The target is a DUF4262 domain-containing protein from Jiangellaceae.

Target sequence: MALGTCTPLQRQQWQDQEDAWLRDTVRRHGWAVQYAAGAPPFAYTVGLWSLGHPELLVYGLDLQASAWVLNQFGDKIRDGERFGPGRPLRLTGWSHRLQLFPFHDGDDPPVLGSAQRYYDRDAGDPVPALQLFWDDAGGRFPWDDGYDLPGGLQPAPRPHTPG

Starting nanobody, numbered sequentially along the chain: EVQLVESGGGLVQPGRSLTLSCAASGFTASSDPMTWYRQAPGKQRELVAFIYGSFTYYADSVKGRFTISRDNAKNSIYLQMNSLRPEDTALYYCAAFSMVRFSTGRTPLYWGQGTQVTVSS

None of these binders has been made or tested, so every structure and binding outcome is a computed prediction.

## Mutant 1

Q: True or false: would Y52I+F55R outperform the starting design in binding the target?

A: False, it is predicted to underperform badly. In the binder's CDR2 loop, Tyr52 rests on target Pro128 and Leu130 and hydrogen-bonds to the Ala129 backbone, while Phe55 lies against target His53, Pro54 and Arg82. The mutant cannot be placed reliably, so lost aromatic packing is only a likely explanation.

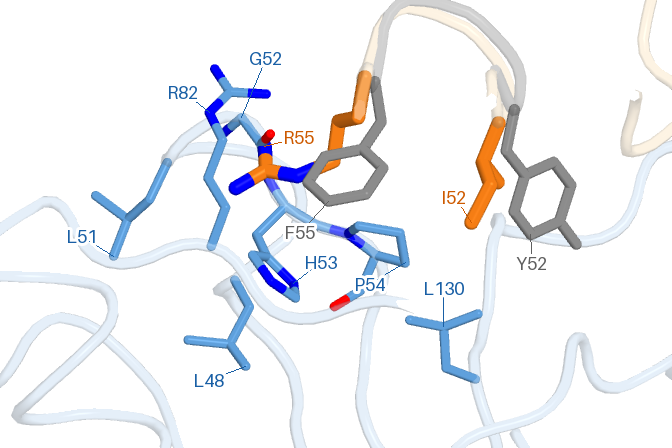
Y52I+F55R overlaid on the earlier pose, with old side chains gray, new ones orange, and target residues, including His53, Pro54 and Leu130, blue. These views use one predicted model apiece and draw its polar contacts as dashes; the text counts only contacts that most of the models share.

## Mutant 2

Q: May I ask whether F50N+L109P loosens the binder's hold?

A: Yes, the predicted hold is far weaker. Binder Phe50 covers target Pro85, Pro102 and Leu130, a nonpolar patch that probably suits asparagine poorly. Binder Leu109 touches target His160 and hydrogen-bonds to it through its own backbone, which proline could disturb. No dependable pose emerges to check either idea.

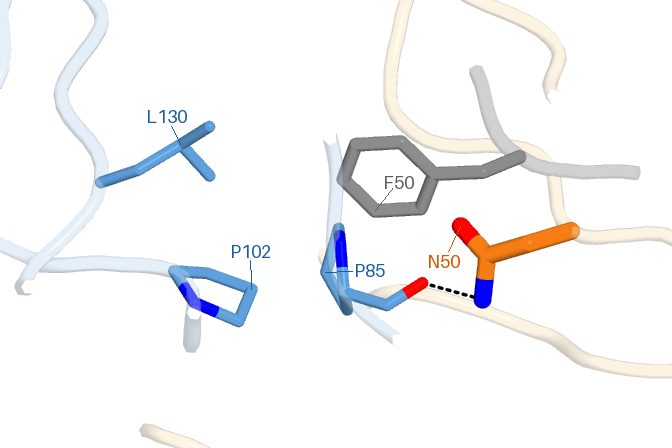
F50N beside target Pro85, Pro102 and Leu130.

## Mutant 3

Q: Is F50L+Y52R+F55L an upgrade over the starting design?

A: No, it is a large predicted downgrade. The edits strip CDR2 of rings that meet target Pro54, Pro85, Pro102 and Pro128. Aromatic faces generally stack well on proline, so losing these together may remove too much contact surface, though the new arrangement is uncertain.

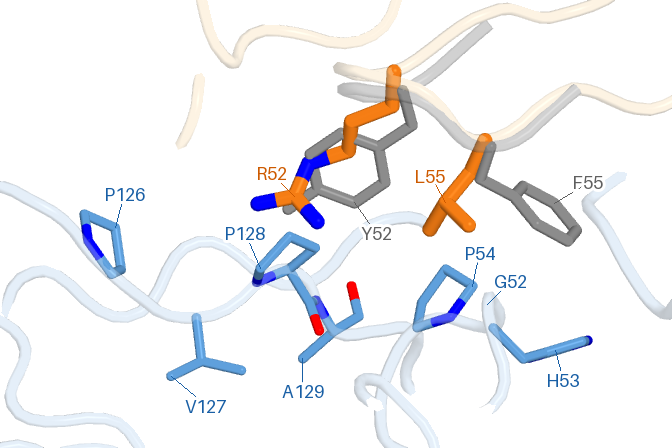
Y52R+F55L overlaid on the earlier pose, near target His53, Pro54 and Pro128.

## Mutant 4

Q: True or false: would Y57R+L109V bind better than the starting design?

A: False, it is expected to bind far worse. Binder Tyr57 lies along target Arg82, Phe83 and Gly84, where an arginine might meet charge repulsion. Valine also shortens the side chain that reaches target His160. Without a trustworthy pose, both explanations remain guesses.

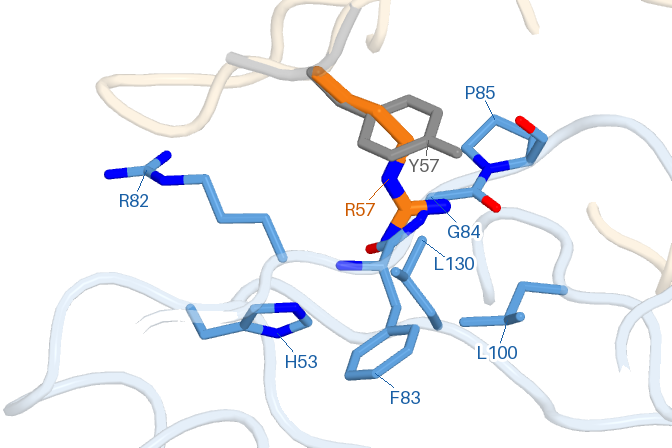
Y57R overlaid on the earlier pose, near target Arg82, Phe83 and Gly84.

## Mutant 5

Q: Does F97W+M99G reduce how well the binder holds on?

A: No, the modelled hold becomes much firmer. In the binder's CDR3 loop, Phe97 touches only target Pro102, whereas the broader Trp97 also reaches Pro85. Binder Gly99 gives up the packing and backbone hydrogen bond that methionine makes with target His104, while binder Tyr52 gains a hydrogen bond to the target's Phe103 backbone. Fuller coverage of the prolines or a more flexible loop could be responsible. Both edits carry forward in the best design so far.

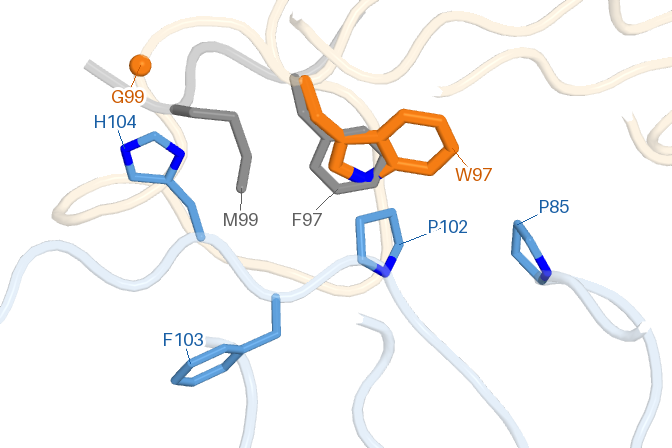
F97W+M99G beside target Pro85, Pro102, Phe103 and His104.

## Mutant 6

Q: Is Y57R+T107V an upgrade over the best design so far?

A: No, it is a steep computed downgrade, with no reliable placement. Binder Thr107 has no stable target contact to lose, so suspicion falls on replacing Tyr57 with a positive charge beside target Arg82. An effect of valine on the loop cannot be excluded.

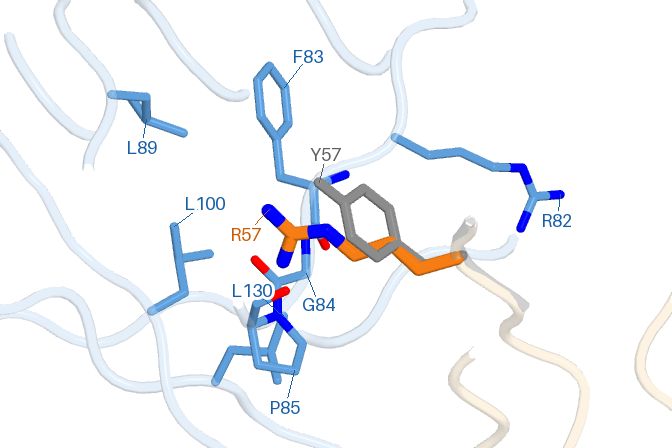
Y57R overlaid on the earlier pose, near target Arg82, Gly84 and Pro85.

## Mutant 7

Q: True or false: would Y52G+W97S+P108A outperform the best design so far?

A: False, its predicted binding falls far short. Glycine removes the binder's Tyr52 side chain, which hydrogen-bonds to the target backbone at Phe103 and Ala129, and serine removes the ring spanning target Pro85 and Pro102. Binder Pro108 makes no lasting contact but may stiffen CDR3. The pose is unresolved, plausibly because so much packing disappears at once.

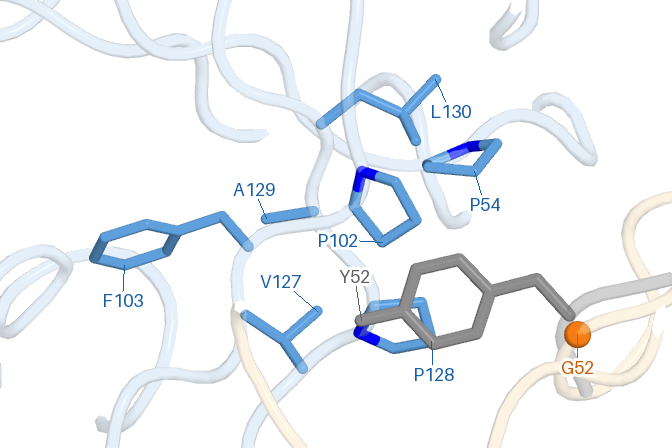
Y52G overlaid on the earlier pose, near target Phe103, Pro128 and Ala129.

## Mutant 8

Q: If you don't mind my asking, does Y52V+Y57S+L109Q weaken the hold?

A: No, the predicted hold is about the same. Binder Val52 keeps contact with target Pro128 but loses tyrosine's hydrogen bonds. Binder Ser57 only grazes target Gly84 and Pro85, and binder Gln109 scarcely reaches target His160. These thinner contacts do not explain the tie, but it suggests that neither tyrosine is indispensable here. The edits are not kept.

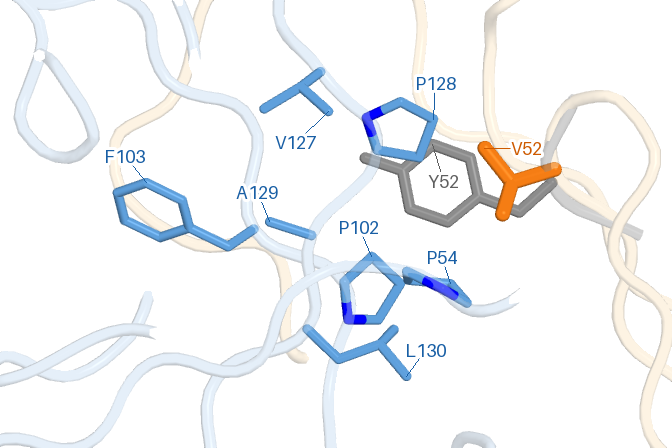
Y52V beside target Phe103, Pro128, Ala129 and Leu130.

## Mutant 9

Q: Is F50L+W97M+F102W an upgrade for binding?

A: Yes, it is a predicted upgrade. Binder Leu50 keeps target Pro85 and Pro102 but releases Leu130. Binder Met97 stays on target Pro102 and trades Pro85 for His104 and Pro157. Binder Trp102, like the phenylalanine before it, makes no consistent contact.

The binder also shifts. Its Asp32 now hydrogen-bonds to target His104, its Pro33 meets that same histidine, and its Tyr52 exchanges target Leu130 for Pro102. Its Arg106 leaves target Phe101 and Trp143. Smaller side chains at binder positions 50 and 97 may allow this reseating, although no edit is isolated. All three carry forward.

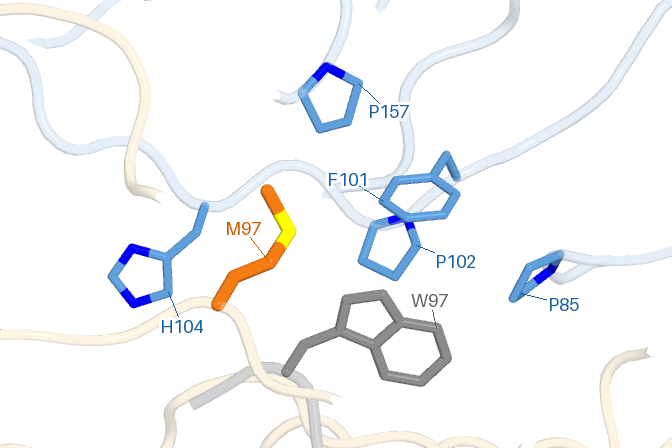
W97M beside target Pro85, Pro102, His104 and Pro157.

## Mutant 10

Q: True or false: would Y52I+R106F bind better than the best design so far?

A: False, it is computed to bind far worse. Isoleucine cannot supply the hydrogen bonds from binder Tyr52 to the target backbone at Phe103 and Ala129, and a rigid ring replaces the flexible binder Arg106 against target Pro155. Either could matter in the shifted arrangement, but the mutant's own contacts cannot be assigned.

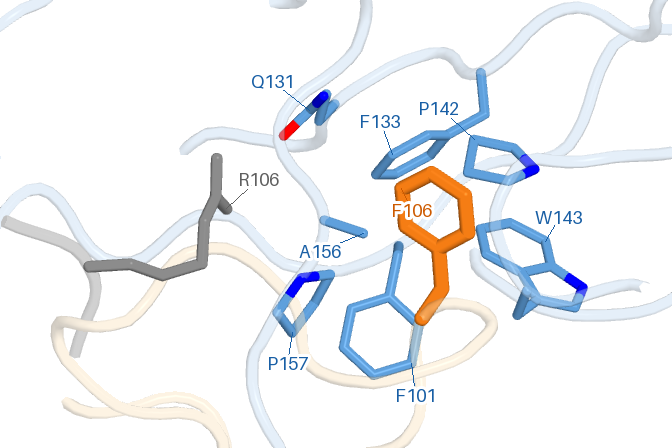
R106F overlaid on the earlier pose, near target Phe101, Trp143 and Pro157.

## Mutant 11

Q: Does D32I+R106K+L109I reduce the binder's grip?

A: Yes, the expected grip drops sharply, and no convincing pose remains. Binder Ile32 lacks the carboxylate suited to hydrogen-bonding with target His104. The other edits look mild, but binder Arg106 touches target Pro155, and binder Leu109 sits on target Phe101 while pairing backbone to backbone with Arg158 and His160. Any of these contacts could suffer.

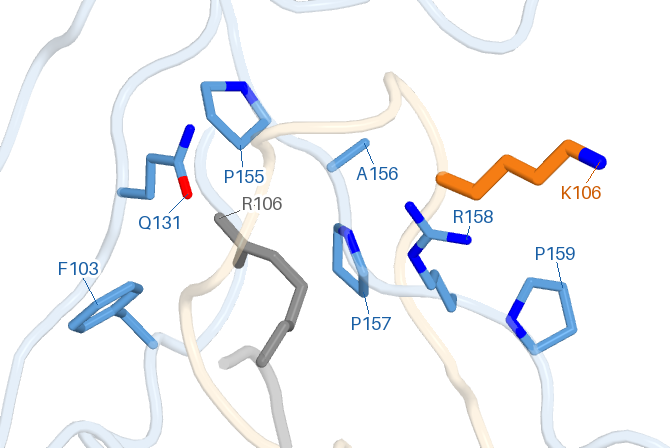
R106K overlaid on the earlier pose, near target Pro155, Ala156 and Pro157.

## Mutant 12

Q: Is S31I+M97Y a step up for binding?

A: No, it is predicted to be a long step down. Binder Tyr97 retains target Pro102 and His104 but loses Pro157, and binder Ile31 drops serine's faint contact with target Asp125. Binder Thr107 loses its packing and hydrogen bond at target His104, while binder Tyr52 swaps target Pro102 for Leu130. A stiff ring with a polar tip may fit this pose less well than methionine, though the other edit could contribute.

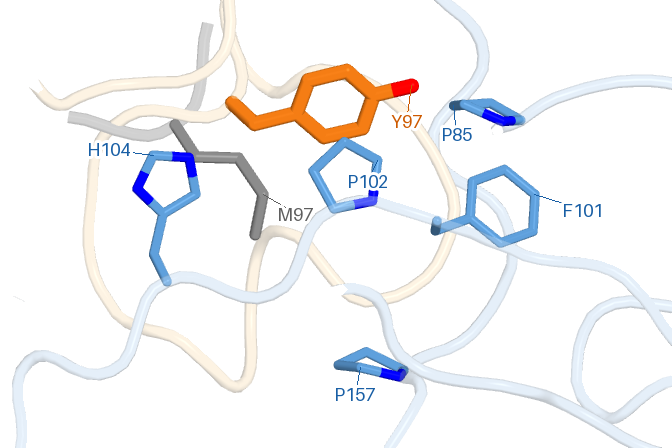
M97Y beside target Pro102, His104 and Pro157.

## Mutant 13

Q: True or false: would V100K+R106V outperform the best design so far?

A: True, it is predicted to bind better. Binder Val100 has no regular partner, but Lys100 lies against target Asp107, where opposite charges may help. Binder Val106 extends arginine's contact with target Pro155 to Ala156 and Pro157, a nonpolar stretch that plausibly suits a compact hydrophobic side chain. The gain comes despite binder Met97 leaving target His104 and binder Arg101 losing a hydrogen bond to the target's Ala123 backbone. Both edits carry forward, their separate shares unknown.

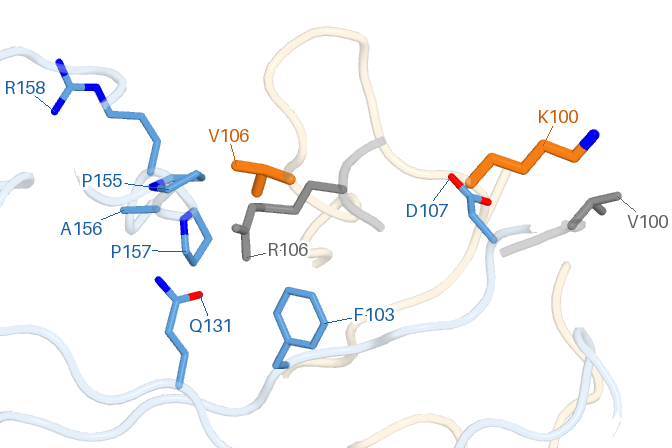
V100K+R106V beside target Asp107, Pro155, Ala156 and Pro157.

## Mutant 14

Q: May I ask whether M97D+T107N+L109V weakens the hold?

A: Yes, the modelled hold is greatly reduced. Binder Met97 sits on target Phe101 and Pro102, whereas aspartate only skims Pro102 and His104. Binder Asn107 loses threonine's hydrogen bond to the target's His104 backbone, and binder Val109 leaves target Phe101 for a glancing touch on Pro157. Binder Leu50 also loses target Pro102. Charge and shorter side chains probably serve this hydrophobic surface poorly.

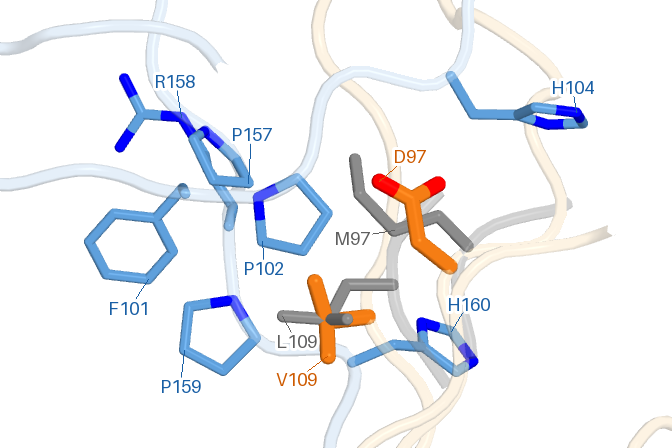
M97D+L109V beside target Phe101, Pro102, His104 and Pro157.

## Mutant 15

Q: Is L50F+M97W+L109D an upgrade over the best design so far?

A: No, it is a predicted downgrade. Binder Phe50 regains target Leu130, but binder Trp97 misses target Phe101, and binder Asp109 makes no sustained contact. The pose moves, adding contacts from binder Tyr52, Thr56 and Trp102 to target Leu130, Arg82 and Gly106, respectively, while binder Asp32 and Pro33 leave target His104. Both restored rings appear in mutant 5, so the cost may come from the reseating or the aspartate.

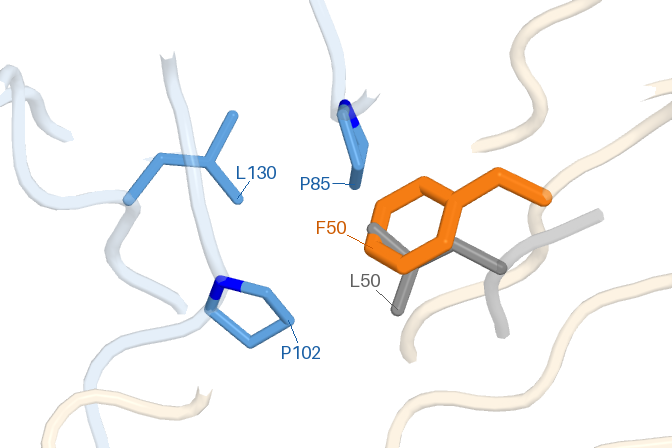
L50F beside target Pro85, Pro102 and Leu130.

## Mutant 16

Q: True or false: would Y52L+K100D+V106G bind better than the best design so far?

A: False, it is expected to do far worse. Leucine lacks the hydroxyl of binder Tyr52, aspartate puts a negative charge where binder Lys100 meets target Asp107, and glycine removes the side chain covering target Pro155 through Pro157. All are plausible costs, but no clear pose separates them.

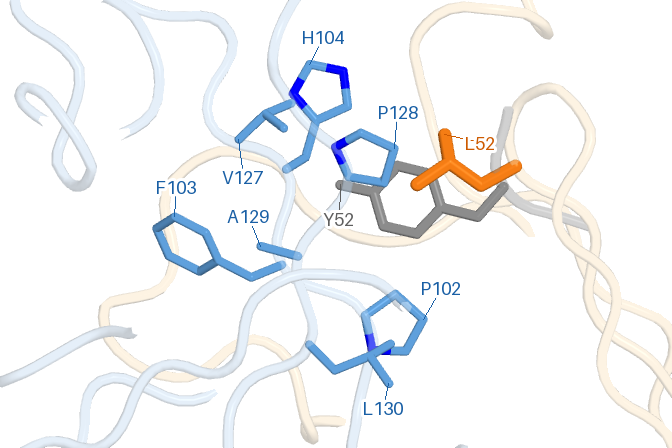
Y52L overlaid on the earlier pose, near target Phe103, Pro128 and Ala129.

## Mutant 17

Q: Does F55Y+Y57R lessen the binder's hold on the target?

A: Yes, the computed hold is much weaker, and the binding position is uncertain. Binder Phe55 nestles among target Trp49, His53, Pro54 and Arg82, where an added hydroxyl may not fit. Arginine again replaces binder Tyr57, which here lies along target Phe83, Gly84 and Pro85, making it a recurring suspect that is never tried alone.

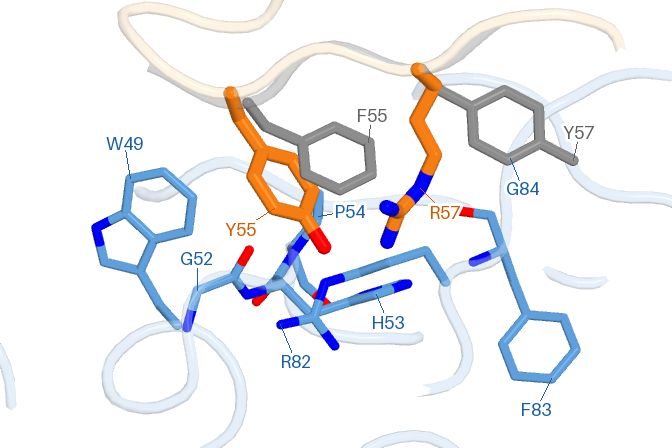
F55Y+Y57R overlaid on the earlier pose, near target Trp49, His53, Arg82 and Phe83.

## What this target wants

The best design overall is mutant 13, which differs from the start by F50L+F97M+M99G+V100K+F102W+R106V and is predicted to bind far better.

Final sequence: EVQLVESGGGLVQPGRSLTLSCAASGFTASSDPMTWYRQAPGKQRELVALIYGSFTYYADSVKGRFTISRDNAKNSIYLQMNSLRPEDTALYYCAAMSGKRWSTGVTPLYWGQGTQVTVSS

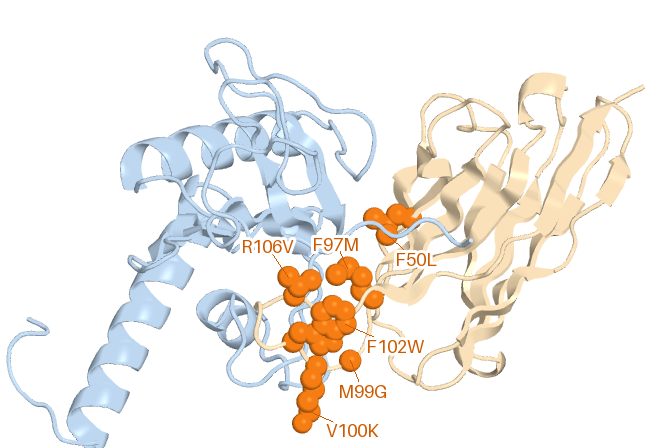
The whole final complex, with the target pale blue, the binder pale orange and side chains that differ from the start as orange spheres.

The predictions favor nonpolar coverage of a proline-rich surface. Binder Leu47, Leu50, Met97 and Leu109 together cover target Pro85, Phe101 and Pro102, while the compact binder Val106 covers target Pro155 through Pro157. In CDR2, the aromatic Phe55 sits by target His53 and Pro54, and binder Tyr52 and Tyr57 add broad contacts, although one mutant replaces both tyrosines and ties.

Around that core, the favored design has matched polar partners. Binder Asp32 and Thr107 hydrogen-bond at target His104, binder Arg101 forms a salt bridge with target Asp105, and binder Lys100 meets target Asp107.

The predictions disfavor mutants with arginine at binder position 57, aspartate at 97, 100 or 109, or several of the rings at 50, 52 and 55 removed together. Because every mutant combines edits, these preferences are inferred. Together they point to hydrophobic side chains against the target's prolines, hydrogen-bonding groups at its His104, and positive charge beside its acidic loop.